The target was a BrnT family toxin from Moraxella, or possibly one domain of it.

Target sequence: MNQTHIINDITFEWDSNKALLISKTHGVTFQECATILFNPTTITKQDYRDYGERRFISTGCSDKARILTVVWTERYDKIRLITGFLASKDQIKEFYYG

Starting minibinder, 83 residues: MEKQTYTYRLNGNIRVRLTVEPKPSSSAERIRVLLFANSVINRSGLLPEAKRKGKASKEVSRRLLFGNGETVEVKLKIELEKI

Predicted complex (target, then binder):
């Protein structure tokens, strides 16, 4: 089942089962994940692997002051959040030292 | 050409106002504008200036993927205000 969340006219969506999974396994919510996209210091890369859609990987500081990595894709009307978790040591290093 | 203004807050009591032309018509277009704006804010010294002086602004343009995959020149005015 898809859930939606709107910030500044950007509609985010995600699977509700995945939201439960990442909450239990990673201690993060998709609501918090979305907030990193509004942080100017967030680093975003396109994942060029062939998933049948373009995927992006963003690492940045959330509204709870945690460094997260968020995987997302564009759907015309919505931004789909695929997964999210606390950033790895290598991702934190890239975030701070680029 | 239509313009759209978006307002949001950053940490540290900074309000951001983005004025974008042409107006984005989808979330995909809006996120691309947001990422462009974030890049400019991050690299241009706007945030330190706004914190120090109470406000800062910049106008930039870039060709972005808009519409059905067409590349369009997007004009962006970024205004930061300490609150």
């Amino acid at each position: 089942m898809n859930q939606t969340h709107i910030i500044n006219d950007i509609t985010f969506e995600w699977d509700s089962n995945k939201a439960l999974l990442i909450s239990k396994t990673h201690g993060v919510t998709f609501q918090e994940c979305a907030t990193i996209l509004f942080n100017p210091t967030t680093i975003t890369k396109q994942d060029y692997r062939d998933y049948g859609e373009r995927r992006f990987i963003s690492t940045g500081c959330s509204d709870k002051a945690r460094i997260l990595t968020v995987v997302w894709t564009e759907r015309y009307d919505k931004i789909r959040l695929i997964t999210g978790f606390l950033a790895s040591k290598d991702q934190i290093k890239e975030f701070y030292y680029g | 050409m239509e313009k759209q203004t978006y307002t949001y807050r950053l940490n540290g009591n900074i309000r951001v106002r983005l004025t974008v032309e042409p107006k984005p018509s989808s979330s995909a277009e809006r996120i691309r504008v947001l990422l462009f704006a974030n890049s400019v804010i991050n690299r241009s010294g706007l945030l330190p200036e706004a914190k120090r002086k109470g406000k800062a602004s910049k106008e930039v343009s870039r060709r972005l993927l808009f519409g059905n995959g067409e590349t369009v020149e997007v004009k962006l005015k970024i205004e930061l205000e300490k609150i």

The site on the target combined a nonpolar patch (Ile10, Leu37, Phe38, Pro40, Trp72 and Ile79) with polar groups at Asp9, Thr11 and the stretch from Glu74 to Lys78. The binder met it mainly through its first helix, with help from its first strand and nearby loops. All structures and binding outcomes here were predicted by computer, and none was measured. Each variant was made from, and compared with, the baseline, meaning the best design up to that point.

## Variant 1: Leu65→Asn

Leu65, on the binder's third strand, had no steady contact with the target. Replacing it with Asn left predicted affinity essentially unchanged, and the baseline stayed. Asn made no steady contact either, which probably explains the indifference.

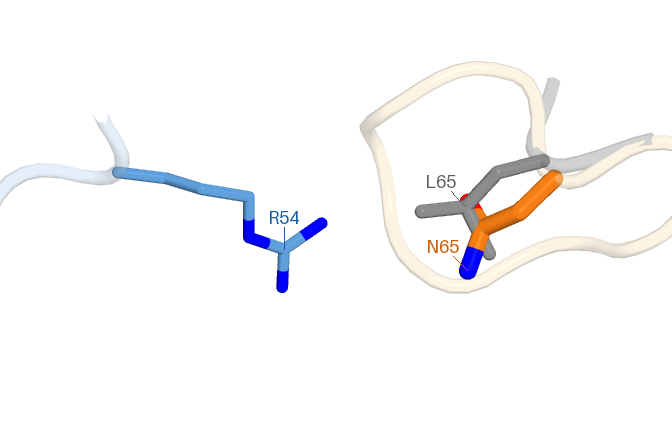
Leu65→Asn with target Arg54; close-ups show the old side chain in gray, the new one in orange and target residues in blue. In every panel, a dashed line is a polar contact in that particular model; the description keeps to bonds found in a majority of the models.

## Variant 2: Tyr8→Trp, Leu34→Glu, Leu35→Met

The binder's first-strand Tyr8 rested on target Phe38. In the helix, Leu34 touched target Leu37 and Phe38, and Leu35 touched Trp72. Together the mutations were predicted to impair binding severely, and no reliable complex emerged. Placing charged Glu against nonpolar side chains was a plausible cause, though its effect was not isolated.

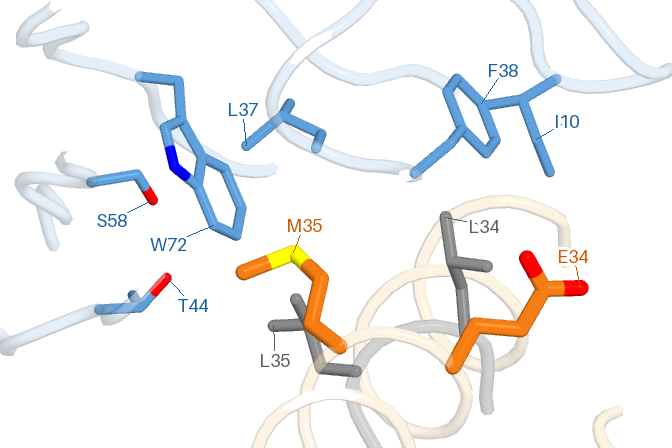
Leu34→Glu and Leu35→Met, with target residues including Leu37, Phe38 and Trp72.

## Variant 3: Ser27→His, Ile31→Val, Leu34→Tyr

Binder Ser27, at the start of the helix, hydrogen-bonded to the target backbone at Thr11, Tyr76 and Asp77. Ile31 lay against target Leu37, Trp72 and Ile79, and Leu34 against Leu37 and Phe38. The variant ranked far worse, with no dependable binding pose. His or Tyr may have been too bulky, or Val too short.

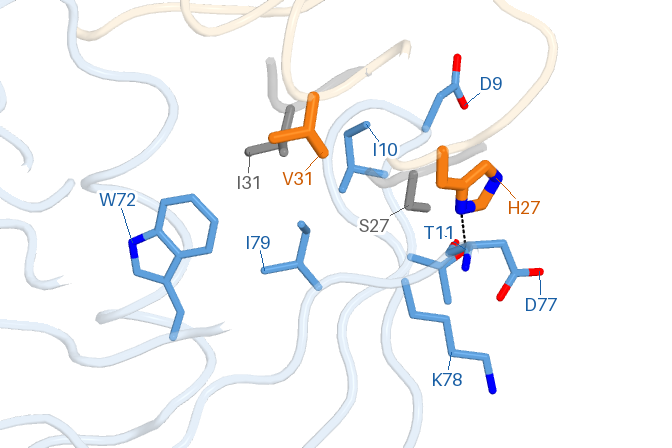
Ser27→His and Ile31→Val, with target residues including Thr11, Trp72, Asp77 and Ile79.

## Variant 4: Asn38→Leu

Asn38, in the binder's helix, hydrogen-bonded to the backbone of target Leu37 and touched Pro40. With Leu in its place, computed binding went down. Leu touched target Phe38 and Pro40, but its hydrocarbon side chain could not form the hydrogen bond, a likely cost. Binder Ser27 also lost its bond to target Thr11.

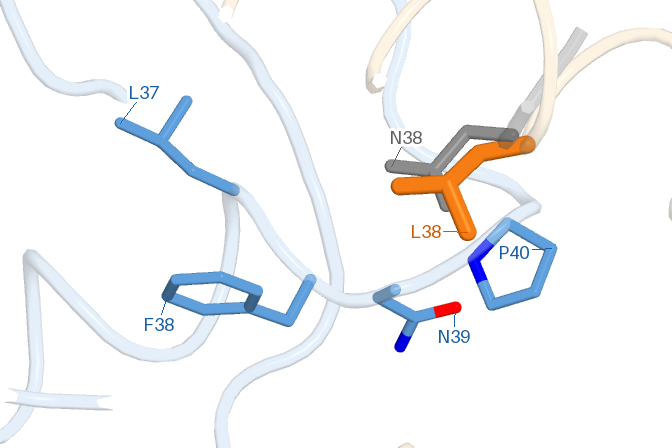
Asn38→Leu with target Leu37, Phe38, Asn39 and Pro40.

## Variant 5: Arg30→Lys

The binder's helical Arg30 hydrogen-bonded to the backbone of target Asp9 and leaned on Asp9 and Ile10. Predicted affinity rose with Lys, and this variant became the baseline. Lys kept those contacts and added a salt bridge to Asp9. Both residues are positive, so the shorter Lys probably placed its charge better.

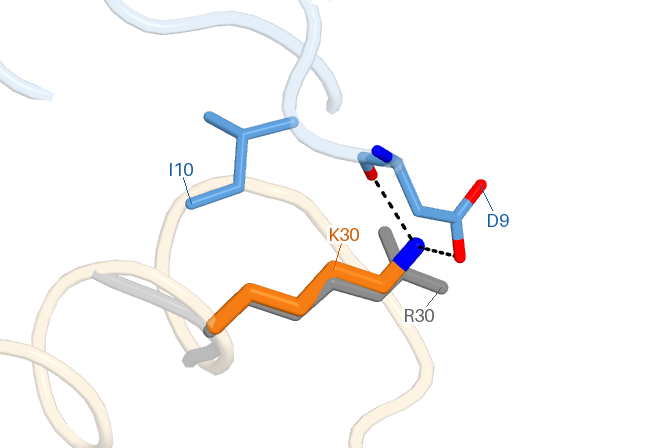
Arg30→Lys with target Asp9 and Ile10.

## Variant 6: Thr7→Arg, Ser27→Val, Ile41→Trp

On the binder's first strand, Thr7 only grazed target Asn8. Ser27 held its hydrogen bonds to the target backbone, and helical Ile41 sat on target Pro40. The combination was computed to be highly unfavorable, and the binder could not be placed with confidence. Losing the Ser hydroxyl may have mattered, as may the bulk of Trp.

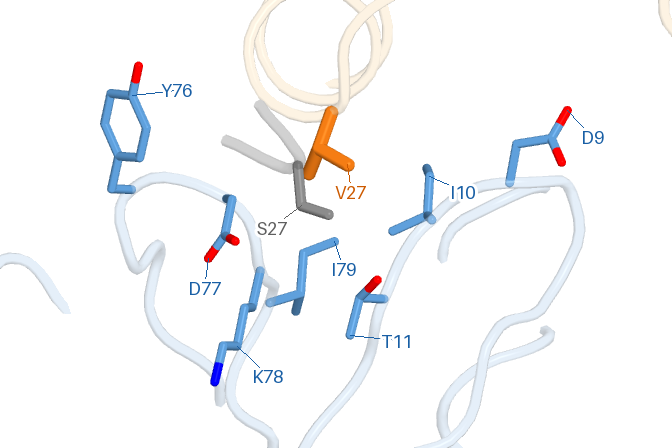
Ser27→Val, with target residues including Thr11, Tyr76, Asp77 and Lys78.

## Variant 7: Asn38→Leu

Binder Asn38, bonded to the backbone of target Leu37, was replaced again, now alongside Lys30. Predicted affinity fell sharply. Leu again traded that bond for contact with target Phe38, while binder Ser27 and Lys30 lost their bonds to the target's Thr11 and Asp9. This suggested that the change disturbed the seating of the whole helix.

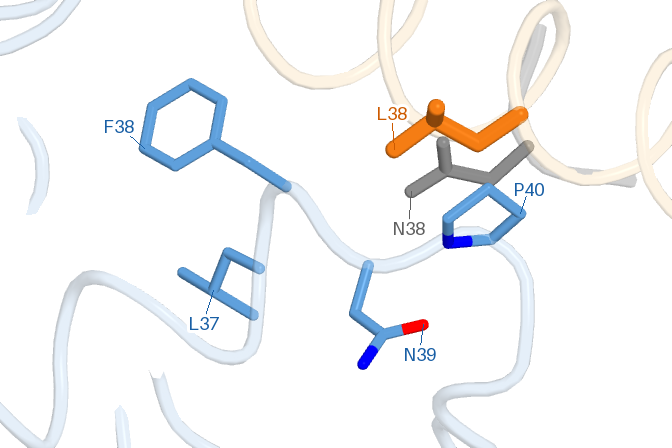
Asn38→Leu with target Leu37, Phe38, Asn39 and Pro40.

## Variant 8: Ile31→Phe

Binder Ile31 nestled among target Leu37, Trp72, Glu74 and Ile79. The Phe variant ranked far worse. The ring reached target Ile10, but binder Tyr8, Lys30 and Leu34 lost packing against the target's Phe38, Asp9 and Leu37, respectively. A broad, rigid side chain may have pushed its neighbors off the surface.

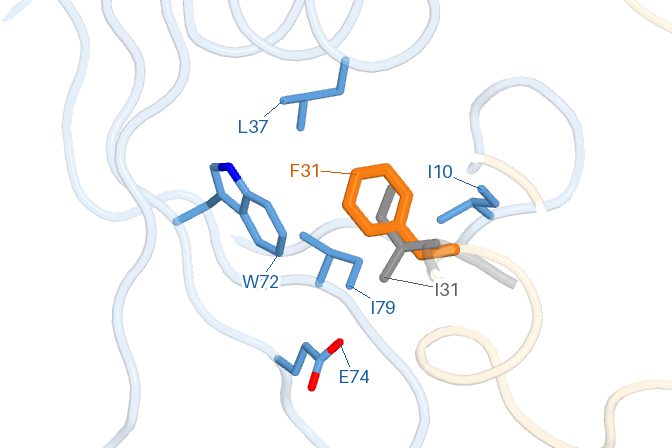
Ile31→Phe with target Ile10, Leu37, Trp72, Glu74 and Ile79.

## Variant 9: Asn42→Lys

Asn42, farther along the binder's helix, lay against target Pro40. Lys was predicted to improve binding and was carried into the baseline. It merely brushed target Pro40, Thr41 and Ile43, so its own contacts did not explain the gain. Elsewhere, binder Tyr8 gained contact with target Asn8, and binder Ala28 with target Tyr76, perhaps through a small shift in pose.

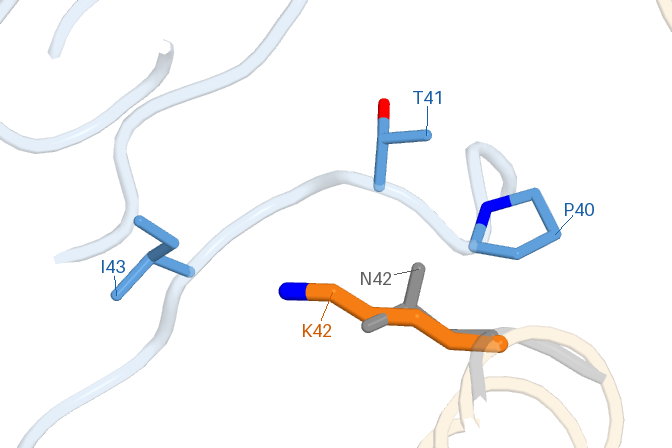
Asn42→Lys with target Pro40, Thr41 and Ile43.

## Variant 10: Asn38→Leu, Leu65→Glu, Thr71→Glu

Binder Asn38 still bonded to target Leu37, while Leu65 and Thr71, on the binder's third and fourth strands, had no steady partners. Computed binding went down steeply. Leu38 touched target Phe38, Asn39 and Pro40, Glu65 only skimmed target Arg54, and Glu71 made no lasting contact. Earlier results made Leu38 the main suspect, without clearing the glutamates.

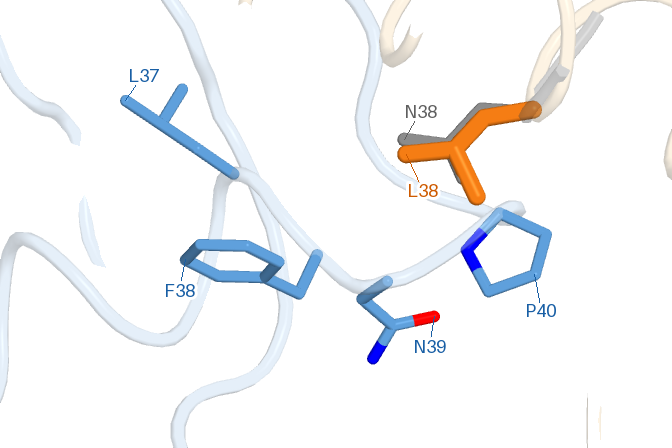
Asn38→Leu with target Leu37, Phe38, Asn39 and Pro40.

## Variant 11: Lys30→Arg, Leu35→Asn, Ile41→His

Binder Lys30 formed the salt bridge with target Asp9, Leu35 covered target Trp72, and Ile41 met Pro40. These mutations were predicted to impair binding greatly, leaving no trustworthy pose. Arg30 had been compatible with the starting complex, so putting more polar side chains on the nonpolar Trp72 and Pro40 seemed the likelier problem.

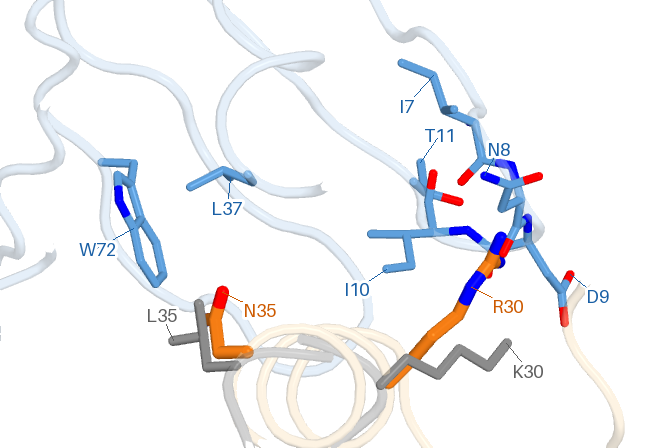
Lys30→Arg and Leu35→Asn laid onto the earlier design's pose, with target residues including Asp9, Ile10, Leu37 and Trp72.

## Variant 12: Asn38→Leu

Binder Asn38, with its bond to target Leu37 and its contact with Pro40, was now mutated alone in the baseline carrying Lys30 and Lys42. The change was computed to be strongly unfavorable. Leu spread over target Phe38, Asn39 and Pro40, while binder Tyr8 left target Phe38 and binder Ser26 left Tyr76. Extra nonpolar contact apparently could not replace the hydrogen bond.

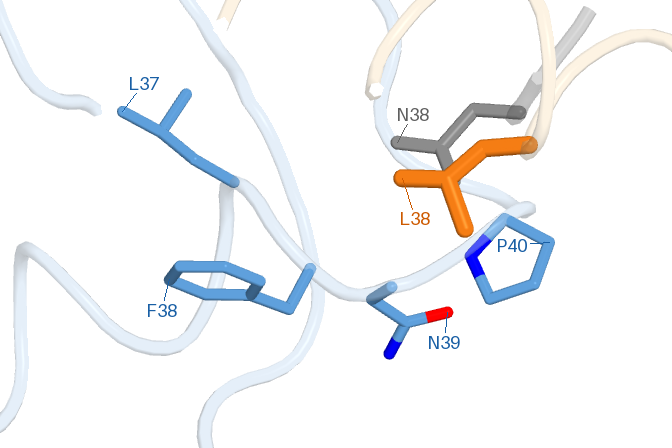
Asn38→Leu with target Leu37, Phe38, Asn39 and Pro40.

## Variant 13: Asn13→Asp, Ala28→Pro, Ile31→Met

Asn13, in a binder loop, had no steady target contact. Ala28 touched target Glu74 and Tyr76 and shared a backbone hydrogen bond with Tyr76, while Ile31 lay among Leu37, Trp72, Glu74 and Ile79. The variant ranked better, and all three mutations entered the baseline.

Asp13 stayed clear of the target. Pro28 gave up the backbone bond but extended its contacts to target Asp77 and Lys78. Met31 left Glu74 and reached target Ile10 and Phe12, keeping its other partners. Binder Ser26 and Ser27 let go of target Tyr76, and Ser27 gained Ile10. Flexible Met may have fitted where rigid Phe had not, and Pro often suits a helix's first turn, but no single mutation could be credited.

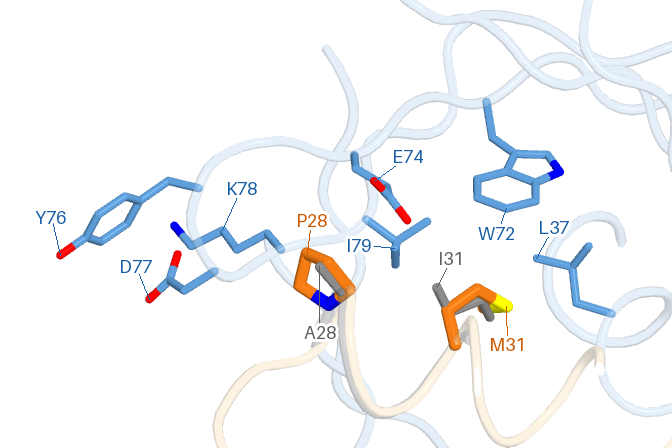
Ile31→Met and Ala28→Pro, with target residues including Leu37, Trp72, Tyr76, Asp77 and Ile79.

## Variant 14: Leu35→Ile

Binder Leu35 rested on target Trp72. Swapping it for its isomer made predicted affinity fall. Ile still touched Trp72, so the contacts offered no clear explanation. Branching closer to the backbone may have suited the helix or the flat Trp ring less well.

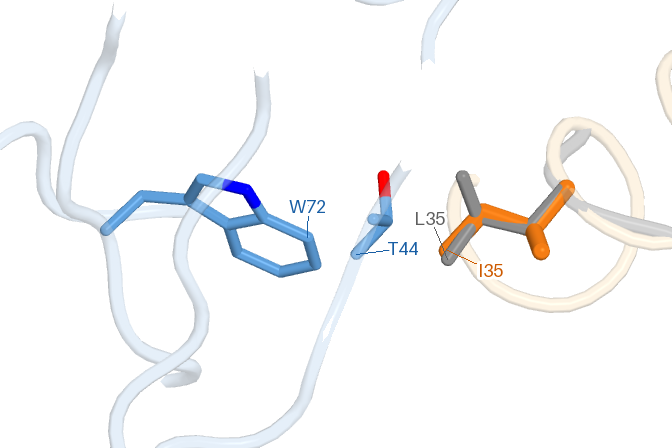
Leu35→Ile with target Thr44 and Trp72.

## Variant 15: Glu21→Thr

Glu21, on the binder's second strand, had no lasting target partner. The Thr variant ranked about the same and was not kept. Thr also lay away from the interface, the likely reason it mattered so little, although binder Ser27 lost contact with target Ile10.

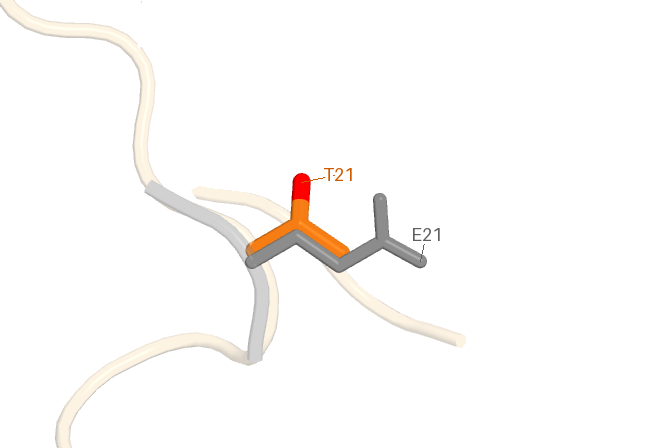
Glu21→Thr, with no target residue close enough to be drawn.

## Variant 16: Asn38→Thr

Here binder Asn38, still bonded to target Leu37 and touching Pro40, gave way to another polar residue. Computed binding went down markedly. Thr kept only the Pro40 contact, and binder Ser27 slipped off target Ile10. Polarity alone seemed insufficient, probably because the short Thr could not reach the backbone as the Asn amide did.

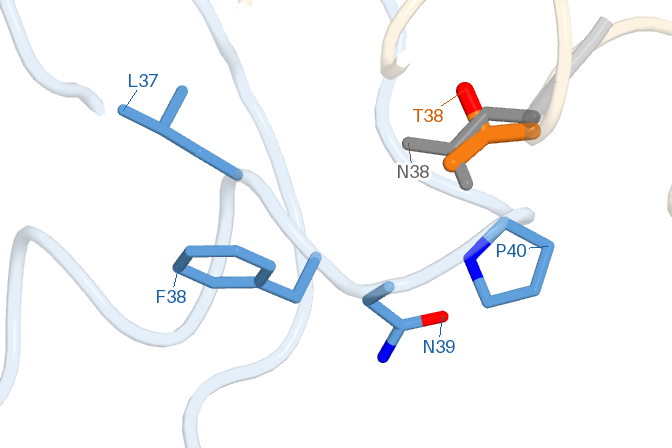
Asn38→Thr with target Leu37, Phe38, Asn39 and Pro40.

## Variant 17: Ser27→Lys, Lys30→Ile, Asn38→Met

Binder Ser27 sat between target Ile10 and Lys78 and bonded to the Thr11 backbone. Lys30 paired with target Asp9, and Asn38 bonded to target Leu37. The variant ranked far worse and yielded no convincing complex. It removed polar anchors along the helix all at once, and any of these losses could have been responsible.

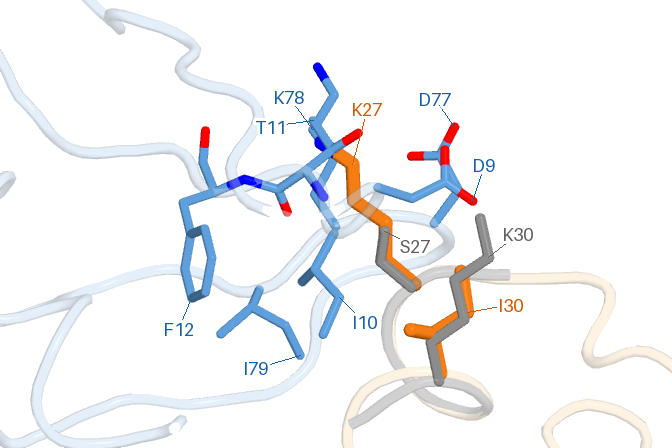
Ser27→Lys and Lys30→Ile laid onto the earlier design's pose, with target residues including Asp9, Ile10, Thr11 and Lys78.

## Variant 18: Arg32→Trp

The binder's helical Arg32 formed a salt bridge with target Glu74 but lay near the like-charged target Arg54. Trp was predicted to impair binding severely. It touched target Phe56 and Glu74 and hydrogen-bonded to Glu74, while binder Tyr8 lost target Asn8. The salt bridge was probably worth more than the new packing and the relief from repulsion.

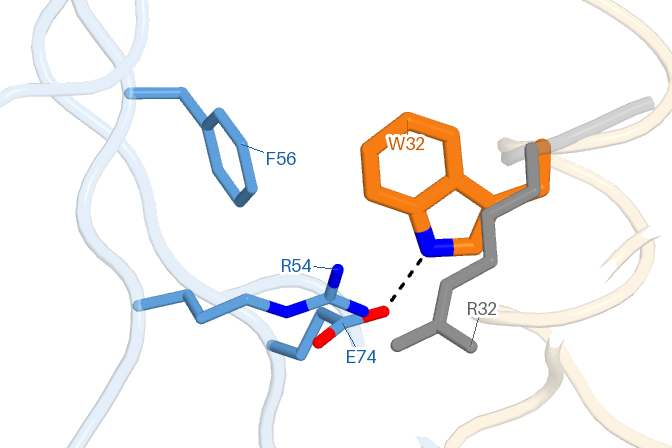
Arg32→Trp with target Arg54, Phe56 and Glu74.

## Variant 19: Leu34→Lys

Binder Leu34 lay against target Phe38. With Lys there, predicted affinity fell a long way. Lys touched target Ile10 and Phe38, and binder Tyr8 lost both target Asn8 and Phe38. An unpaired charge probably suited this nonpolar patch poorly, as had been suspected for Glu.

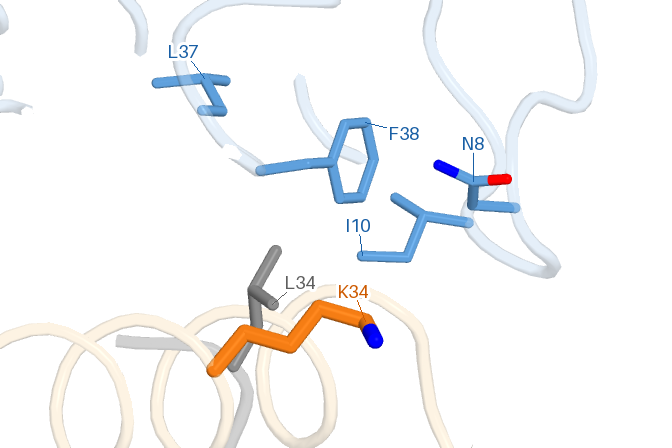
Leu34→Lys with target Asn8, Ile10, Leu37 and Phe38.

## The final design

Variant 13 was the best overall, carrying Asn13→Asp, Ala28→Pro, Arg30→Lys, Ile31→Met and Asn42→Lys. It ranked far better than the starting design, and its interface was predicted with confidence.

Final sequence: MEKQTYTYRLNGDIRVRLTVEPKPSSSPEKMRVLLFANSVIKRSGLLPEAKRKGKASKEVSRRLLFGNGETVEVKLKIELEKI

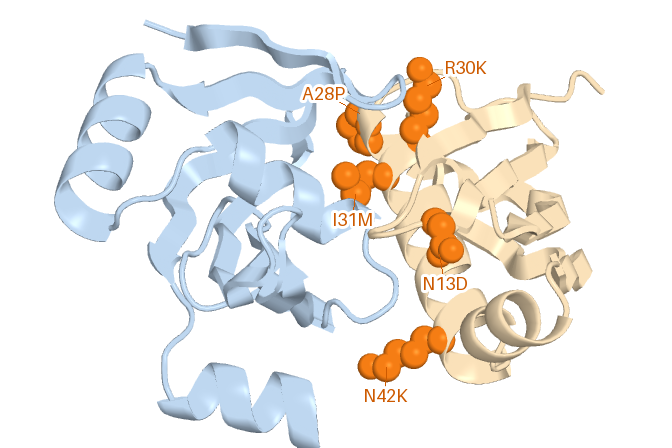
The whole final complex, with the target in pale blue, the binder in pale orange and side chains that differ from the start as orange spheres.

## What this target wants from a binder

The predictions favored a helix with a nonpolar face held in place by well-positioned polar groups. On that face, binder Met31 reached target Ile10, Phe12, Leu37, Trp72 and Ile79, while Leu34 covered Phe38 and Leu35 covered Trp72. Pro28 fitted against the target loop around Tyr76, although it and Met31 were only tested together. Binder Tyr6, Tyr8, Leu10 and Ile41 completed the rim.

Among polar groups, the predictions favored Asn at binder position 38 for the backbone of target Leu37, Lys at 30 for Asp9, and Arg at 32 for Glu74. A small Ser at 27, bonding to the Thr11 backbone, also appeared important, though it was never changed alone. Lys was preferred to Asn at 42 for unclear reasons.

The changes to avoid, by these predictions, were replacing Asn38, placing a bulky ring at 31 or 32, putting a charge at 34, and exchanging Leu35 for Ile. Single mutations away from the interface made little difference, and added contacts were not enough when existing anchors were lost.